# Designing a minibinder against Endonuclease V

How does a small protein hold on to a surface that mixes large aromatic rings, exposed backbone and charged side chains? Rings offer packing, backbone needs well-aligned hydrogen bonds, and charges already have a good partner in water. That was the problem posed by this site on bacterial Endonuclease V.

The target sequence was: MRIARPHRWDLPVEEALRLQRRLAAAVDTGARLGRVRLVAGADAAYHPDGERLVAAVVVVALQGLEVVEEAWMEGRVTFPYVPGLLGFREAPIVLGACARLRARPDVLVCDGQGIAHPRRFGLACHIGYCLDLPTIGCAKSRLAGEHGAVGAWRGSWSWLRDGRERLGVALRTRDGVRPVYVSPGYAIGLRDARALVLRTCAGYRLPEPTRRANLLVNALRRGELTPRPPGPASDRAAPASGP

The starting binder, 71 residues long, was: MRISRRAAERIERFLHERNPNIRIEIKAGTNEFKLKHNGEIYAGKATFNEDEDELELTTDDGEEMYTDIDD

A model of the two together, with the target as the first chain:
């Protein structure tokens, strides 16, 4: 798929912070999600050396949650670890994997934050901005905001707030497991985001698109063969970057 | 603050079908609920936003929990 808004990622930390603050104005949390047939999920995993990572994107059909296409990319970490700037480490490689997709998904779920972020511009916001595509942050851990009780049953949620500002929800996707933290990314409202995440869960804590992406990146990071059926052609001729 | 008989039955049916470990009763014509989940009992006031199909359950001890009724 096309990268609609490429930019340089090798920025000084202060320029990265300024970029996040500027781009946060482009996040449209009042947007409505149209018809959804294809849902993508993205994840990244680091090699033990801490210098290399692999990103994967998995496209599923919303009906039946079957895998339609997979793509992945290996690369090098080129940005220091700074809380709230994780996107500058991972988004370039995630976008590279997305660029290898033949299909264009209708929405992308990221293992990371949307607007539930110190500058309201988490990984999902950044990826969605660059792709010009609706995105959702579905994180395993809380970054910004606090929430009250979440009922222990599937489908229960509570507001994730910073003062009066609603950043997202803590959502119970499966009875008795830890909730996930759902926030809008780019061009999506919070109701649509939490509904889609729950709709794509199939008996696990994580929605199928990101669960499948997580399985793929971990298999690739370990050098394991992935037992996947042949999908739409994927071009493994990556740029001259490799272990 | 009232939940109609039709809305209460819709909510109860949806939650019971999606959550086999839940039993909820909403007293039609009121805003009162009781919910049992795995031996735990919750009671309090329910508010149903029909425009958003959003159910808010406020327990007697003040905890607010939400569920979307997406049938």
């Amino acid at each position: 798929m096309r990268i609609a808004r490429p930019h340089r990622w090798d920025l000084p930390v202060e320029e990265a912070l300024r970029l996040q603050r500027r781009l946060a104005a482009a996040v449209d949390t009042g947007a409505r999600l149209g018809r959804v047939r294809l849902v993508a999920g993205a994840d990244a995993a680091y090699h033990p050396d801490g210098e290399r990572l692999v990103a994967a994107v998995v496209v599923v059909a919303l009906q039946g949650l079957e895998v339609v296409e997979e793509a992945w990319m290996e690369g090098r970490v080129t940005f220091p670890y700074v809380p709230g700037l994780l996107g500058f480490r991972e988004a370039p490689i995630v976008l590279g994997a997305c660029a290898r997709l033949r299909a264009r998904p209708d929405v992308l779920v990221c293992d990371g934050q949307g607007i539930a972020h110190p500058r309201r511009f988490g990984l999902a916001c950044h990826i969605g901005y660059c792709l010009d595509l609706p995105t959702i942050g579905c994180a395993k851990s809380r970054l910004a905001g606090e929430h009250g009780a979440v009922g222990a049953w599937r489908g229960s949620w509570s507001w994730l707030r910073d003062g009066r500002e609603r950043l997202g929800v803590a959502l119970r996707t499966r009875d008795g497991v830890r909730p996930v933290y759902v926030s809008p990314g780019y061009a999506i409202g919070l109701r649509d985001a939490r509904a889609l995440v729950l709709r794509t869960c199939a008996g696990y804590r994580l929605p199928e698109p990101t669960r499948r992406a997580n399985l793929l990146v971990n298999a690739l990071r370990r050098g394991e063969l992935t037992p996947r059926p042949p999908g739409p052609a994927s071009d493994r001729a990556a740029p001259a970057s490799g272990p | 603050m009232r939940i109609s008989r039709r809305a209460a039955e819709r909510i109860e049916r949806f939650l019971h079908e999606r959550n086999p470990n839940i039993r909820i009763e909403i007293k039609a014509g009121t805003n009162e609920f009781k919910l049992k989940h795995n031996g735990e009992i919750y009671a309090g006031k329910a508010t149903f936003n029909e425009d958003e199909d959003e159910l808010e359950l406020t327990t007697d001890d003040g905890e607010e929990m939400y569920t979307d009724i997406d049938d």

On the target, a loop carried Trp153, Arg154 and Ala149, and the adjoining strand carried Trp157 and Trp159. Another loop supplied Asp175, and the helical residues Arg191 and Arg194 added positive charge.

Every structure and outcome here was computed, with effects on binding read from how well each predicted complex's interface scored. Each variant was built on, and compared with, the best design so far, which I'll call the baseline.

## The target's tryptophan strand

We begin with p.Tyr66Gly, which ranked worse than the starting design. Tyr66, in the binder's sixth strand, had packed against target Trp157 and Trp159. Glycine kept the backbone hydrogen bond to Trp157 but lost the packing. Binder Glu56 gained a hydrogen bond to Trp159, apparently a poor substitute for covering the rings.

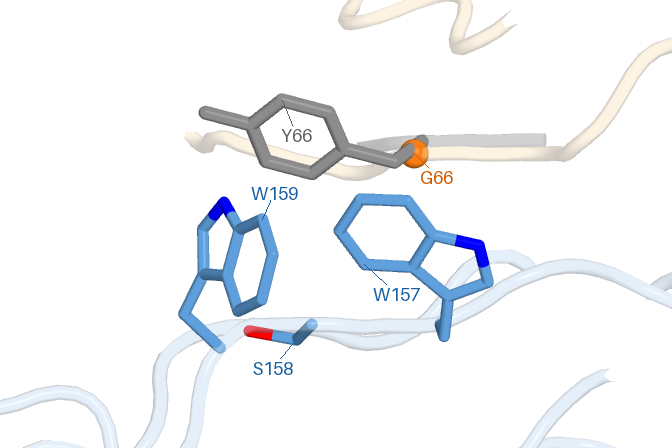
Here is p.Tyr66Gly beside Trp157, Ser158 and Trp159, with the old side chain gray, the new one orange and target residues blue. Here and below, any dashes link polar atoms that lie close in one sampled model; the discussion ignores those that don't recur across predictions.

## The loop around target Trp153

With p.Asn19His, predicted affinity was lower. This binder loop residue hydrogen-bonded to the backbone of target Arg154. Histidine did so too and added packing on that arginine, so the contacts left the decline unexplained.

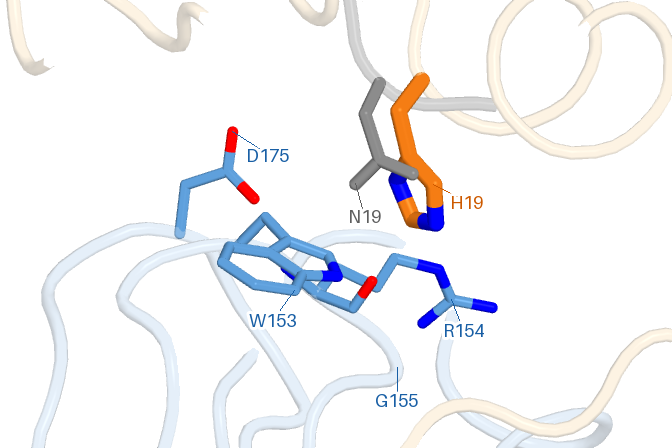
The p.Asn19His swap is shown with target Trp153, Arg154, Gly155 and Asp175.

The modelled interaction got stronger with p.Ile22Met, which became the baseline. Both side chains packed on target Trp153 from the binder's first strand, but flexible, unbranched methionine may have fitted the ring more comfortably. Elsewhere, binder Leu57 reached Trp153, while Glu64 and Asp68 gained hydrogen bonds to target Ser158 and Trp157, respectively.

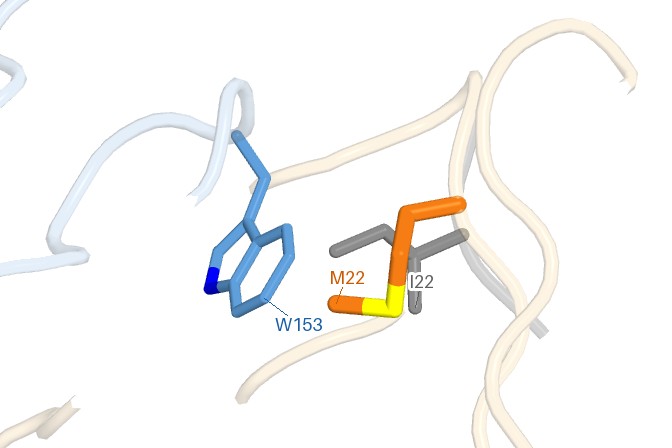
Here p.Ile22Met faces target Trp153.

## Across the binder's sheet

The variant p.Met22Gln/p.Asn38Leu/p.Glu54Ile ranked worse. Gln22 still packed on target Trp153, though with a polar tip, and Leu38 lost the loop asparagine's faint contact with target Asp175. In the fifth strand, Ile54 kept the packing on target Trp157 without glutamate's salt bridge to Arg194. Binder Asp68 and Asp70 also lost polar contacts. No single swap could be blamed from this variant alone.

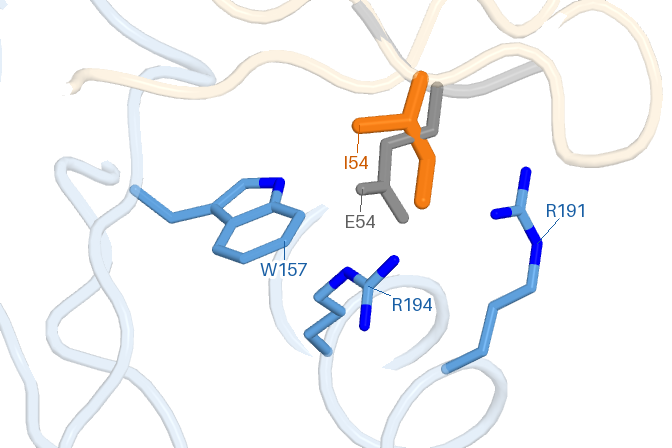
One of the swaps, p.Glu54Ile, appears with target Trp157, Arg191 and Arg194.

Next, p.Leu35Pro was predicted to be severely damaging. Leu35 had packed on target Trp153 from the second strand, and with proline no reliable bound arrangement emerged. Proline lacks an amide hydrogen and restricts the backbone, so it probably disturbed the strand itself.

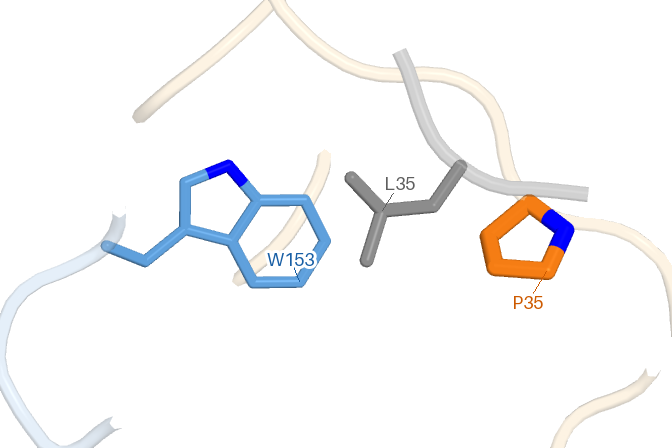
The site of p.Leu35Pro is drawn with target Trp153.

The combination p.Leu57Ile/p.Tyr66Phe/p.Thr67Lys ranked far worse. In the baseline, binder Leu57 had packed on target Trp153, Thr67 had hydrogen-bonded to it, and Tyr66 had covered Trp157 and Trp159. The variant could not be placed with confidence. A long, charged lysine may have fitted poorly, but its effect was not isolated.

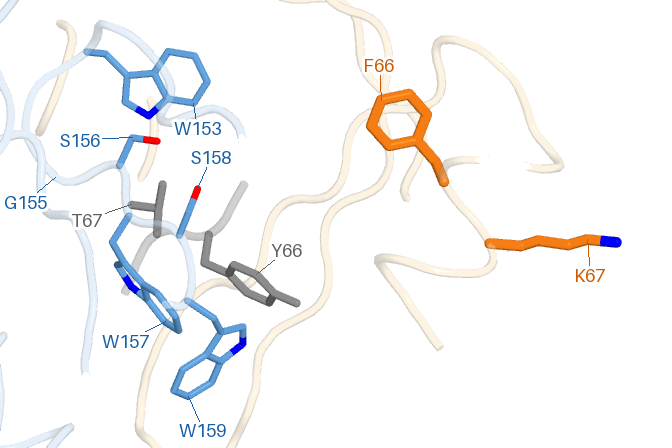
Laid onto the baseline pose, p.Tyr66Phe/p.Thr67Lys appears beside the target stretch Trp153 and Gly155 to Trp159.

## The rim near target Arg154 and Asp175

Predicted affinity was much lower with p.Asn19Tyr. Like asparagine in this baseline, tyrosine touched target Trp153 and hydrogen-bonded to the Arg154 backbone. It also packed on Arg154, while binder Arg18 came close to that like charge. Bulk here may have shifted the loop unfavorably.

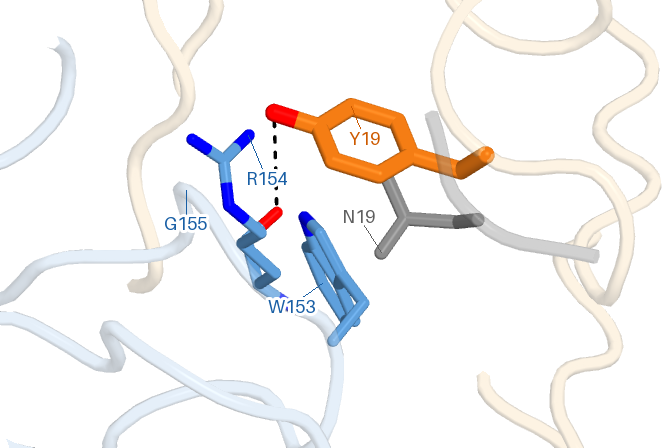
This view shows p.Asn19Tyr with target Trp153, Arg154 and Gly155.

The variant p.Asn19Glu/p.Leu35Phe/p.His37Leu was predicted to destabilize the complex greatly. Binder Asn19 and Leu35 had both touched target Trp153, while His37, in the second strand, had packed on Ala152 and hydrogen-bonded to Asp175. With no trustworthy model of the new complex, the effects of charge, bulk and lost hydrogen bonding could not be separated.

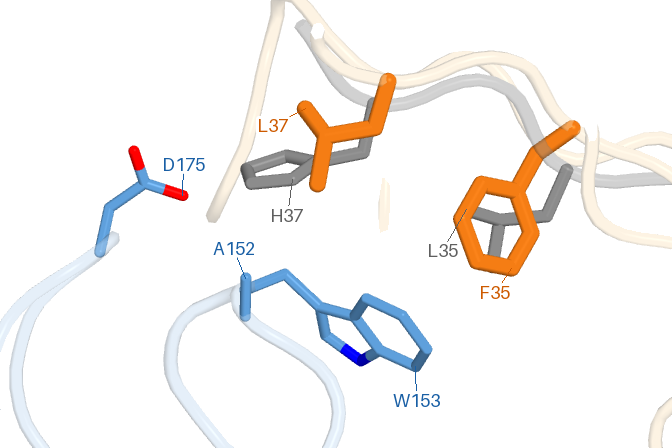
The swaps p.Leu35Phe/p.His37Leu are laid onto the baseline pose beside target Ala152, Trp153 and Asp175.

## Between the target's rings and arginines

On its own, p.Glu54Ile ranked better and became the baseline. Isoleucine kept the packing on target Trp157, and plausibly suited both that ring and the binder's strand better than glutamate. The gain came despite losing the salt bridge to target Arg194 and another between binder Asp70 and target Arg191. The earlier setback involving this swap therefore pointed to Gln22, Leu38 or the combination.

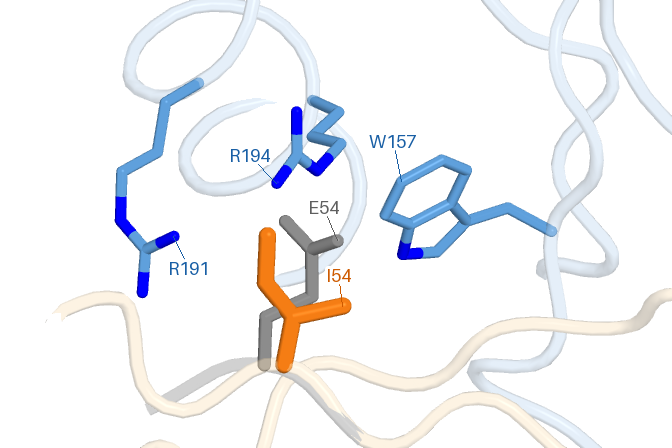
Here p.Glu54Ile is seen with target Trp157, Arg191 and Arg194.

## The binder's loops

Tried on this baseline, p.Asn19His weakened the modelled interaction. Histidine kept the hydrogen bond to the target's Arg154 backbone and added packing on Trp153 and Arg154, while binder Asn21 lost its hydrogen bond to target Asp175. Once again, a ring here touched more without helping.

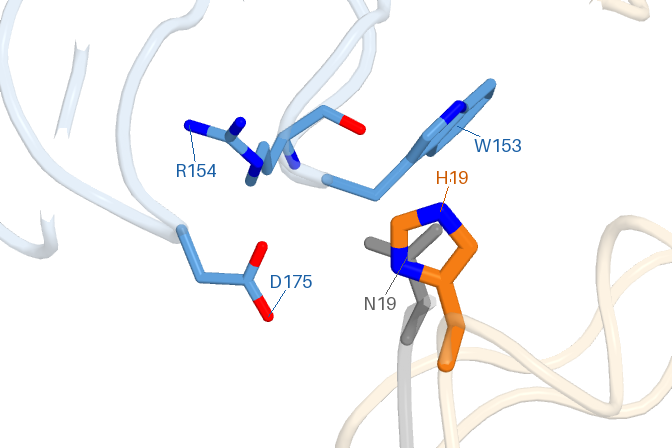
The p.Asn19His swap sits among target Trp153, Arg154 and Asp175.

The swap p.Glu52Trp ranked far worse. Glu52, in a binder loop, had held target Arg191 through a backbone hydrogen bond and a salt bridge. Tryptophan left the binding pose uncertain, perhaps because a large neutral ring suited neither the loop nor its charged partner.

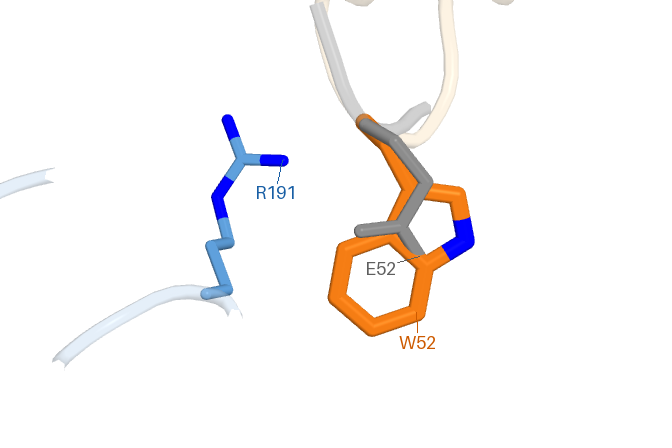
Laid onto the baseline pose, p.Glu52Trp is shown with target Arg191.

## The sixth strand and its neighbors

For p.Thr67Gly, predicted affinity fell sharply. Thr67 had only grazed the target here, as did glycine, but binder His37 and Tyr42 lost their packing on target Trp153 while Asn19 and Leu57 moved against it. Threonine favors strands, so it may have kept the surrounding sheet in shape.

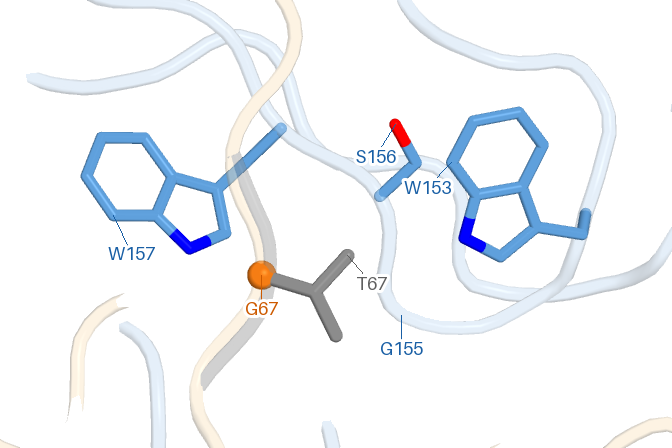
Here p.Thr67Gly lies by target Trp153, Gly155, Ser156 and Trp157.

The variant p.His37Phe/p.Glu56Phe/p.Tyr66Gly was predicted to be advantageous and became the baseline. Phe37 kept histidine's packing on target Ala152 and Trp153 and packed on Asp175 instead of hydrogen-bonding to it. Glu56 had made no lasting contact, but Phe56 reached from the fifth strand onto target Trp157 and Trp159. Gly66 kept the backbone bond to Trp157, while binder Asn19, Asn21 and Asp68 lost hydrogen bonds.

Remember that p.Tyr66Gly alone had ranked worse. Here Phe56 seemed to take over the tyrosine's job, perhaps using the room glycine left, although no swap could claim the gain individually.

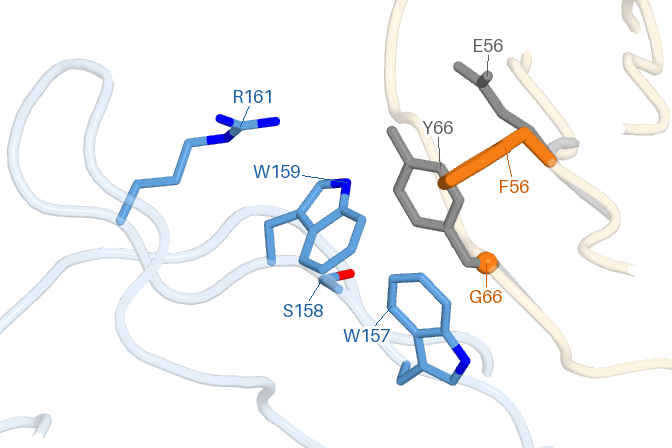
The pair p.Glu56Phe/p.Tyr66Gly is drawn with target Trp157, Ser158, Trp159 and Arg161.

## The edges at target Ala149 and Asp175

The swap p.Glu63Asp was predicted to be tolerated, ranking about the same, so the baseline stayed. The shorter side chain still packed on target Ala149 but lost the hydrogen bond to its backbone. New contacts from binder Asp68 and Asp70 to target Arg191 may have compensated.

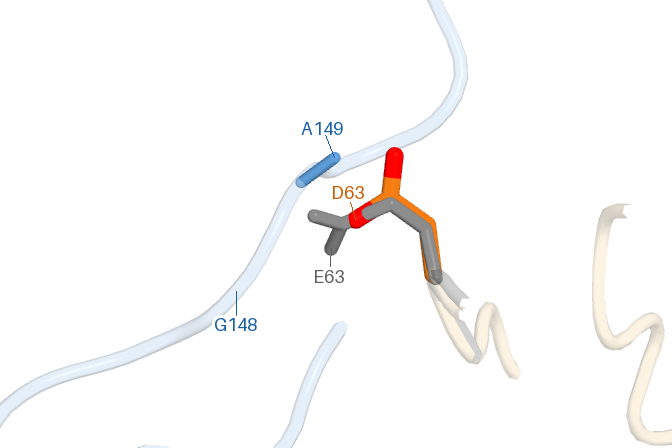
This close-up places p.Glu63Asp beside target Gly148 and Ala149.

With p.Phe37Tyr, the modelled interaction got weaker. Tyrosine still packed on target Ala152 and Trp153 but no longer on Asp175. Its hydroxyl gained no hydrogen bond and may have displaced the ring.

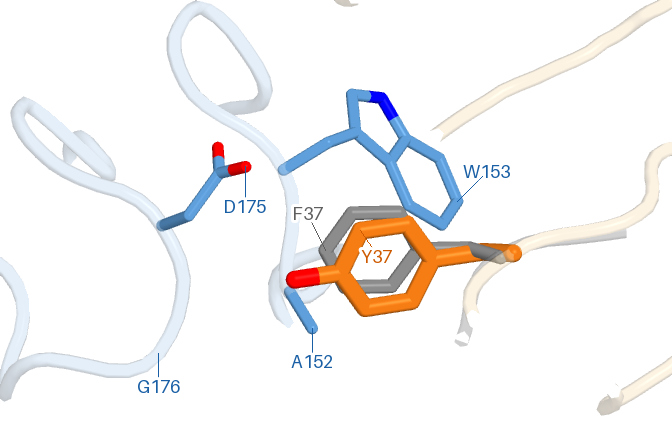
The p.Phe37Tyr swap is shown with target Ala152, Trp153, Asp175 and Gly176.

## The whole interface

The best design carried p.Ile22Met/p.His37Phe/p.Glu54Ile/p.Glu56Phe/p.Tyr66Gly. It ranked far better than the start, with a confidently predicted interface.

Its sequence was: MRISRRAAERIERFLHERNPNMRIEIKAGTNEFKLKFNGEIYAGKATFNEDEDILFLTTDDGEEMGTDIDD

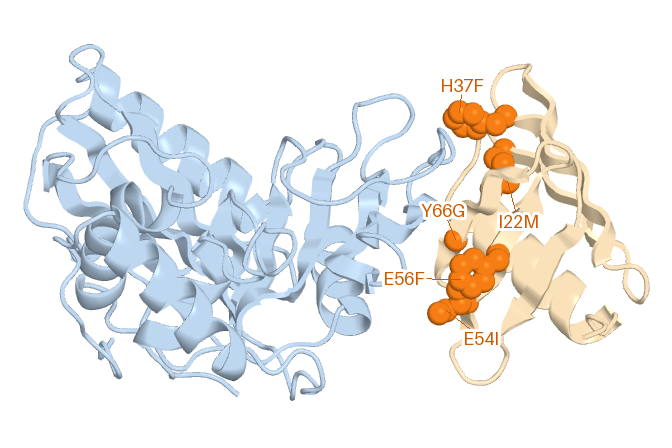
The final complex shows the target in pale blue, the binder in pale orange and the changed side chains as orange spheres.

So what did this target want? The predictions favored hydrophobic cover for its tryptophans: binder Met22, Leu35, Phe37, Tyr42 and Met65 around Trp153, Ile54 on Trp157, and Phe56 across Trp157 and Trp159. Position 66 supplied a backbone hydrogen bond, with glycine favored only in the design that also had Phe56 and Phe37.

At the edges, binder Glu52 met target Arg191, Asp68 paired with Arg194, and either glutamate or aspartate at 63 served beside Ala149. The predictions favored keeping compact Asn19 and strand-friendly Thr67. They argued against rings at 19, proline at 35, tyrosine at 37, tryptophan at 52, glycine at 67, and leaving the target's tryptophans uncovered.